The binder covered a long stripe of mostly helical surface on its target, a bacterial response regulator. Leucines and isoleucines ran along this stripe, with charged residues among them and a loop near the end of the chain.

Target sequence: MNNSDDAFRILIVDDNKELREILEEYLQSEAVHIEGAANGKEALVKYNRNPFDLIITDLNMPEITGMEMIKSIKQQNDVTEFIIITGYASLDSAVEAVKMGAFDYIVKPFRMEELKVVVKNVRDKVALKKLNASLFNKLKGLYDEIERYRQKEENENTEPTKTSMTDTEHILAKIKKIEEIAKGRLFIG

The starting design was a minibinder of 66 residues in two helices: MSSDEIERIIDELADVEEIILELIERLEKLRKKNGGKPDYDEMIEIYYEIIPFLQRIKRRLERRAR

A model of the two together, with the target as the first chain:
């Protein structure tokens, strides 16, 4: 993995300190930086100070529920992904969270190897999202430059180019279509 | 537009093509890993469709820079 892996940051949100410490130790090889939070309020404070790429969280938290935390963060940052850790009694809430855009859920008790697989899939999705966003920004800049060049030709009374709506517009439309596919259910599961 | 500006755009188009090839490679690896979901196939196809357009733009700019 390239430079996007060098920046991969994880926040673990659970009131069980021993679980947070075990997860942090086990996942050290998957992230540049891992932090813990005991509740959703602490998680939001840490997130607003320095955003994370992945949040691994329980939904059943007093004061600020995991669902409220997810909604708040998704309004700020479209790139952050969520893995829900849940008990059987909270499974319906975890499924709802995934329908609303969380990456996946894992039911307690779980094996650490199962969590690691899901985390690796999140890394891949985040890296693809970042690379595609970089591509879109670069192409938009090129489109603006090529359009200025085309307008200079028209102003200088030169013959218009044969492709007036243009290969660049087709490319941008195709990249937007990729973004819509990626927003859907591409990496569920 | 100066010849230097056209050459810079040509170089950036080449960089874009390399990014697209990397995206395709990453998607192909994910497709193998996750059982070949149709969404991967659709995304890979769209990226491949972009490359001929980029090459056509680059060739037109190269002709104008001469």
């Amino acid at each position: 993995m390239n430079n996007s892996d060098d920046a991969f940051r994880i926040l673990i949100v659970d009131d069980n300190k021993e679980l947070r410490e075990i997860l942090e130790e086990y996942l050290q090889s998957e992230a540049v930086h891992i932090e813990g939070a005991a509740n959703g309020k602490e998680a939001l404070v840490k997130y607003n100070r320095n955003p994370f790429d992945l949040i691994i969280t329980d939904l059943n938290m007093p004061e600020i529920t995991g669902m409220e935390m997810i909604k708040s963060i998704k309004q700020q940052n479209d790139v952050t992904e969520f893995i829900i850790i849940t008990g059987y009694a909270s499974l319906d809430s975890a499924v709802e969270a995934v329908k609303m855009g969380a990456f996946d859920y894992i039911v307690k008790p779980f094996r650490m190897e199962e969590l690691k697989v899901v985390v690796k899939n999140v890394r891949d999705k985040v890296a693809l999202k970042k690379l595609n966003a970089s591509l879109f920004n670069k192409l938009k800049g090129l489109y603006d430059e090529i359009e200025r060049y085309r307008q200079k030709e028209e102003n200088e009374n030169t013959e218009p180019t044969k492709t007036s709506m243009t290969d660049t517009e087709h490319i941008l439309a195709k990249i937007k279509k990729i973004e819509e596919i990626a927003k859907g259910r591409l990496f569920i599961g | 537009m100066s010849s230097d500006e056209i050459e810079r755009i040509i170089d950036e188009l080449a960089d874009v093509e390399e990014i697209i090839l990397e995206l395709i490679e990453r998607l192909e690896k994910l497709r193998k890993k996750n059982g070949g979901k149709p969404d991967y196939d659709e995304m890979i196809e769209i990226y491949y469709e972009i490359i001929p357009f980029l090459q056509r733009i680059k060739r037109r700019l190269e002709r104008r820079a001469r």

All structures and outcomes described here were computed, not measured.

Round 1 tried Arg64Lys at the end of helix 2, where arginine lay against target Tyr149 and formed a salt bridge with Glu153. Predicted affinity stayed about the same, and the starting design remained the baseline. Lysine kept the bridge and hydrogen-bonded to target Thr161, so either positive side chain seemed to serve.

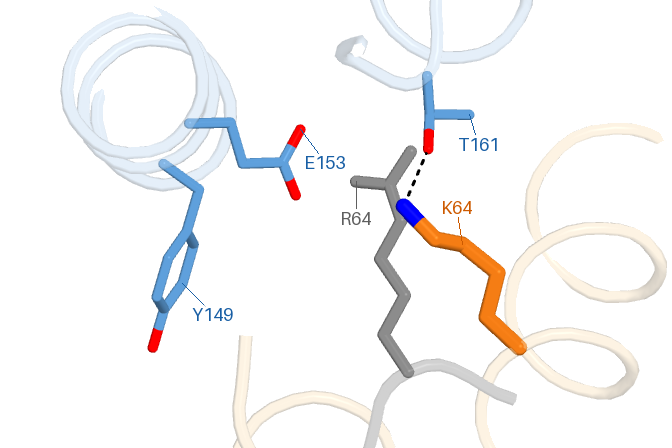
Arg64Lys with target Tyr149, Glu153 and Thr161; the old side chain is gray, the new one orange and the target's residues blue. Each close-up shows one of several predicted models, with close polar atoms joined by dashes; only those that persist from model to model count as bonds in the text.

Round 2 made Lys37Arg in the binder's connecting loop, where lysine only grazed target Gly189. The calculation had no real preference, and the change was not kept. Arginine found no lasting partner on the target.

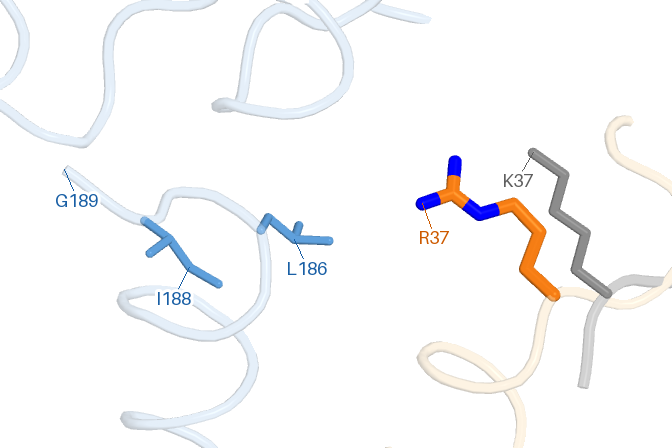
Lys37Arg with target Leu186, Ile188 and Gly189.

Round 3 combined Glu12Met/Asp39Asn/Arg64Lys. Binder Glu12 had touched target Leu142 close to the like-charged Glu145, Asp39 had rested on target Ile181, and Arg64 on target Tyr149 and Glu153. Predicted affinity increased, and this design became the baseline. Met12 lay across target Gly141, Leu142 and Glu145, Asn39 added target Leu186, and Lys64 kept its salt bridge. Since Arg64Lys alone had been neutral, relief of charge repulsion at position 12 and extra packing at 39 were plausible causes, though neither was isolated.

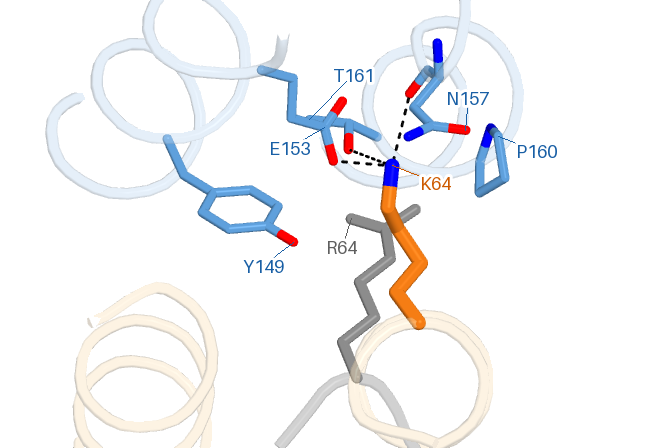
Arg64Lys with target Tyr149, Glu153, Asn157, Pro160 and Thr161.

In round 4, Tyr47Asn replaced a helix 2 residue that hydrogen-bonded to target Asn132 and pressed against Leu135 and Ile178. The calculation disfavored it. Asparagine hardly reached the two hydrophobic residues and made no bond to Asn132, probably because it was too short to span the gap.

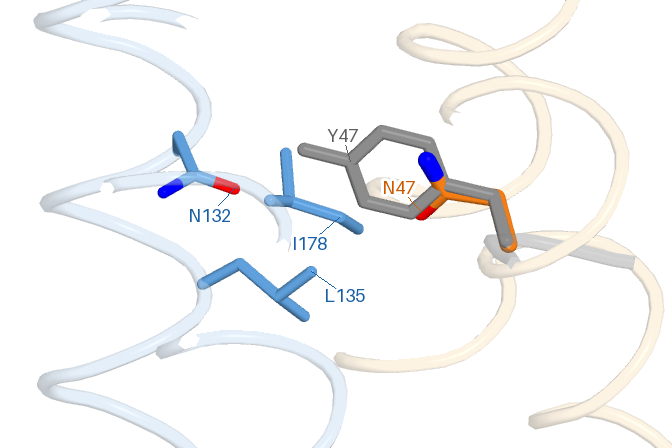
Tyr47Asn with target Asn132, Leu135 and Ile178.

Round 5 tested Val16Ile in helix 1, where valine sat among target Leu135, Lys138 and Leu139. The change was favored by the calculation and joined the baseline. Isoleucine held those neighbors and also reached Leu142, suggesting that its extra carbon filled spare hydrophobic space. Farther away, binder Asn34 gained contact with target Phe187 and the backbone of Ile188, and binder Lys37 with target Leu186.

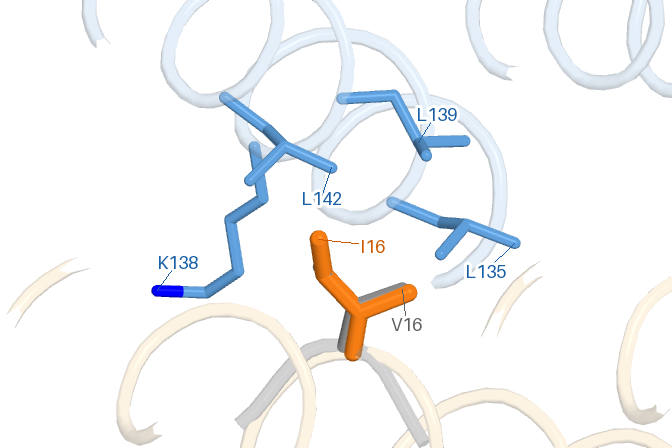
Val16Ile with target Leu135, Lys138, Leu139 and Leu142.

Round 6 introduced Ser2Leu/Ile46Leu/Ile57Val. Near the binder's N-terminus, Ser2 had brushed target Tyr149. In helix 2, Ile46 had touched target Lys174, Lys177 and Ile178, and Ile57 had touched target Ser164 and Asp167. Predicted affinity decreased. Leu2 settled on Tyr149, but Leu46 lost Lys174, Val57 lost Ser164, and the newly gained contacts with the target's terminal loop disappeared. Thinner packing along helix 2 may have been responsible, but this round could not single out one change.

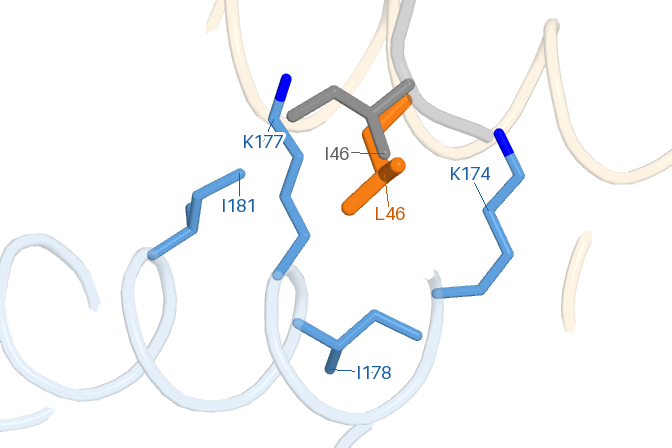
Ile46Leu with target Lys174, Lys177, Ile178 and Ile181.

Round 7 made Ile19Phe, at a helix 1 position resting on target Leu135 and Lys138. The variant was disfavored by the calculation. The ring additionally reached the target's Met1 and Leu131, but binder Ile16 lost target Leu135 and binder Glu22 lost target Leu131. Its bulk probably disturbed the fit of its neighbors.

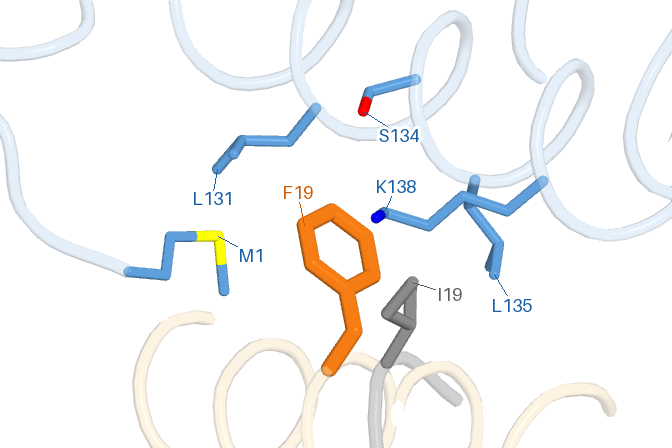
Ile19Phe with target Met1, Leu131, Ser134, Leu135 and Lys138.

Round 8 tried Leu23Asn/Tyr40Leu/Met43His. Leu23 in helix 1 had touched target Leu131. Early in helix 2, Tyr40 had leaned on target Leu186 and hydrogen-bonded to its backbone, while Met43 had nestled among target Ile178, Ile181, Ala182 and Leu186. The set lowered predicted affinity. Asn23 still met Leu131, but Leu40 had no stable contact and His43 retained only Ile178. A weaker hold on this hydrophobic patch was the likely cause, with each change's share unknown.

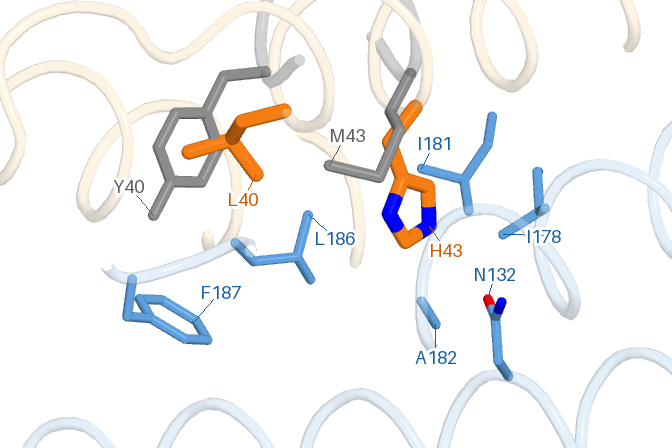
Tyr40Leu and Met43His with target residues including Ile178, Ile181, Ala182 and Leu186.

In round 9, Leu27Phe altered a helix 1 residue lying against target Leu128. The calculation favored the baseline over it. Phenylalanine found no additional partner, while binder Leu30 lost target Asp124 and binder Asn34 lost contacts with the terminal loop. The larger ring may have shifted this end of the helix.

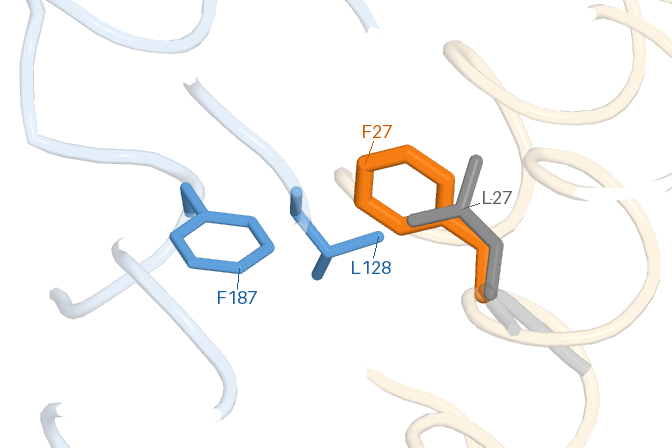
Leu27Phe with target Leu128 and Phe187.

Round 10 placed Leu30Arg a turn farther along, where leucine touched target Asp124 and Leu128. Predicted affinity went down. Arginine kept both partners and formed a salt bridge with Asp124, but binder Asn34 again lost its packing on Phe187 and its bond to Ile188. The new charge pair apparently did not make up for losses elsewhere.

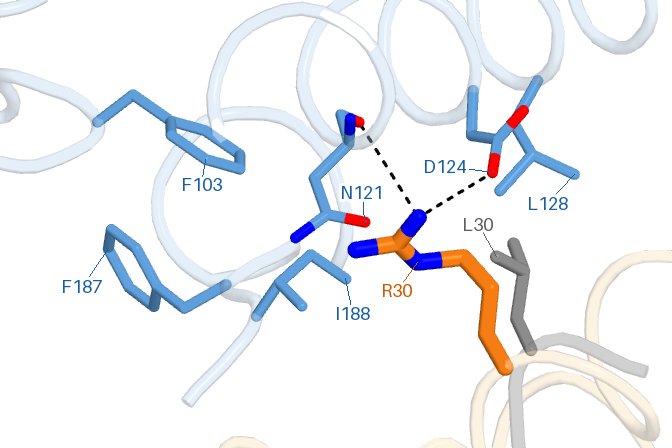
Leu30Arg with target residues including Asp124, Leu128, Phe187 and Ile188.

Round 11 combined Met1Phe/Arg8Val/Lys64Trp. The binder's Met1 had had no consistent partner, Arg8 in helix 1 had paired with target Glu145, and Lys64 had bridged to target Glu153 amid Tyr149, Asn157, Pro160 and Thr161. Predicted affinity was essentially unchanged, so the baseline stood. Phe1 met Tyr149 and Glu153, Val8 touched Glu145, and Trp64 kept lysine's neighbors. Added nonpolar packing may have offset the lost salt bridges.

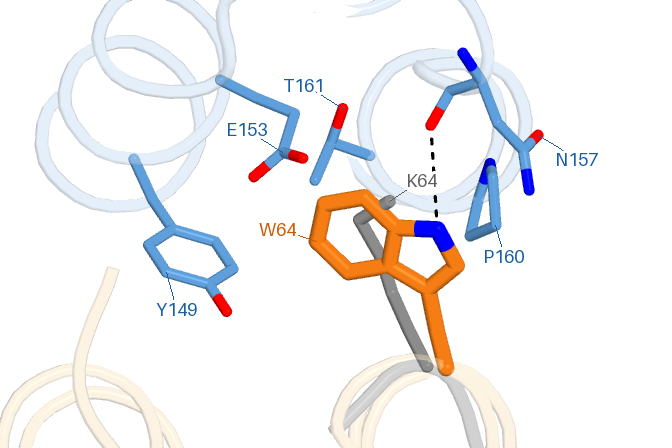
Lys64Trp with target Tyr149, Glu153, Asn157, Pro160 and Thr161.

Round 12 tested Met12Leu/Ile46Val/Leu61Ala. Met12 had covered target Gly141, Leu142 and Glu145, and Ile46 had met target Lys174, Lys177 and Ile178. Leu61, late in helix 2, had only skimmed target Thr161 and Ser164. The calculation rated the set level with the baseline, and it was not adopted. Leu12 gave up just Gly141, Val46 kept all of isoleucine's partners, and Ala61 stood clear of the target. The main packing survived, which probably explained the tolerance.

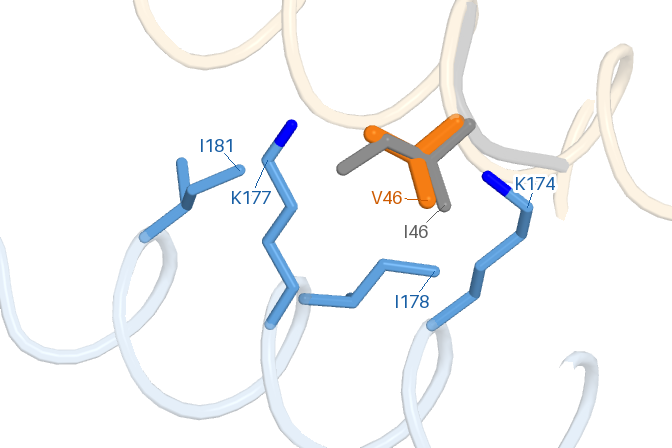
Ile46Val with target Lys174, Lys177, Ile178 and Ile181.

Round 13 returned with Tyr47Leu to the tyrosine that met target Asn132, Leu135 and Ile178. Predicted affinity decreased sharply. Leucine touched only Ile178. With both a small polar residue and an aliphatic one disfavored, the site appeared to need tyrosine's combination of reach, ring surface and hydroxyl.

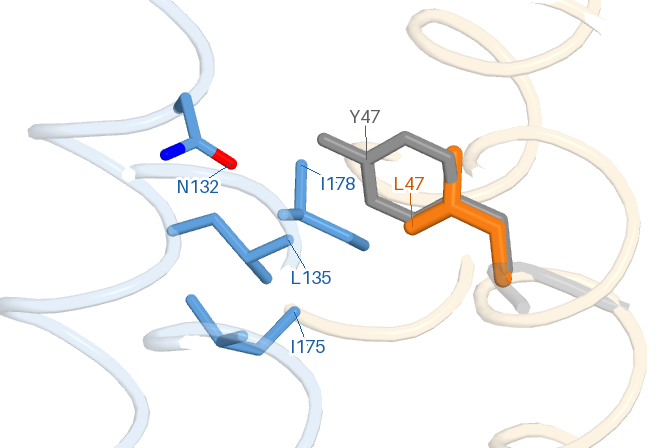
Tyr47Leu with target Asn132, Leu135, Ile175 and Ile178.

Round 14 took Ser2Leu alone, at the serine that lightly contacted target Tyr149. The calculation was indifferent, and serine stayed. Leucine made no persistent contact this time, as might be expected at a loose chain end.

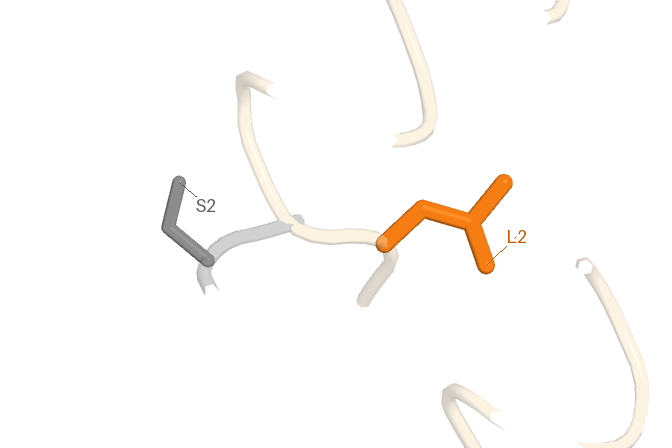
Ser2Leu, with the old binder laid onto the new pose and no target residue near enough to draw.

Round 15 took Ile46Leu alone, where isoleucine lay against target Lys174, Lys177 and Ile178. Predicted affinity held about steady, and the baseline was retained. Leucine lost Lys174, but binder Glu49 now packed against that lysine, perhaps compensating. With Ser2Leu also neutral, the decrease in round 6 pointed to Ile57Val or to the changes acting together.

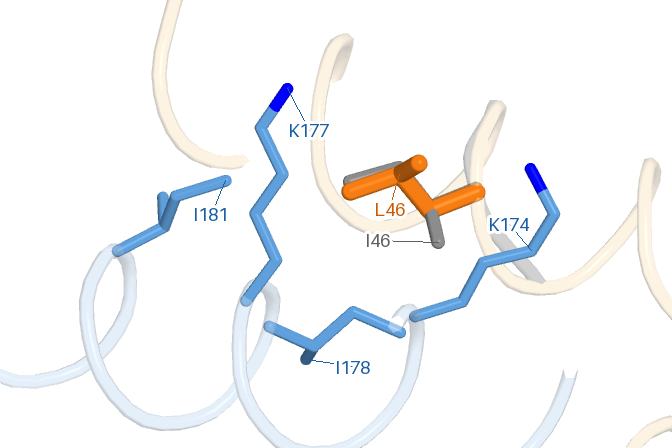
Ile46Leu with target Lys174, Lys177, Ile178 and Ile181.

The best design came from round 5 and carried Glu12Met/Val16Ile/Asp39Asn/Arg64Lys. The calculation strongly favored it over the start, and its interface was predicted with confidence.

Final sequence: MSSDEIERIIDMLADIEEIILELIERLEKLRKKNGGKPNYDEMIEIYYEIIPFLQRIKRRLERKAR

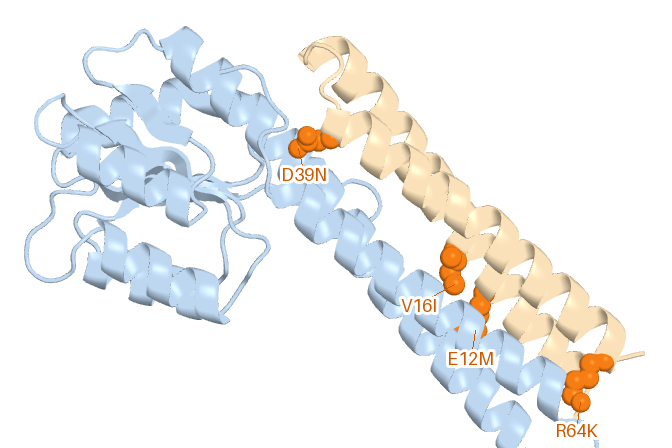
The whole final complex, with the target pale blue, the binder pale orange and the side chains that differ from the start as orange spheres.

Overall, the predictions favored medium-sized aliphatic side chains on helix 1, facing the target's leucines from Leu128 to Leu142. Isoleucine suited binder position 16 better than valine, whereas phenylalanine at 19 or 27 and arginine at 30 were changes to avoid. An uncharged, hydrophobic residue at 12, beside target Glu145, and asparagine at 39 were favored as part of a set.

On helix 2, the clearest preference was for Tyr47, reaching across to target Asn132, Leu135 and Ile178. Evidence from combined changes also supported keeping Tyr40 and Met43 against the patch around target Leu186, along with Ile57 and, on helix 1, Leu23. Position 46 accepted other branched aliphatic residues, and the changes tried at 1, 2, 8, 37, 61 and 64 could be made with little effect. Extra bulk or a new salt bridge was disfavored where it came at the cost of neighboring contacts along the leucine stripe.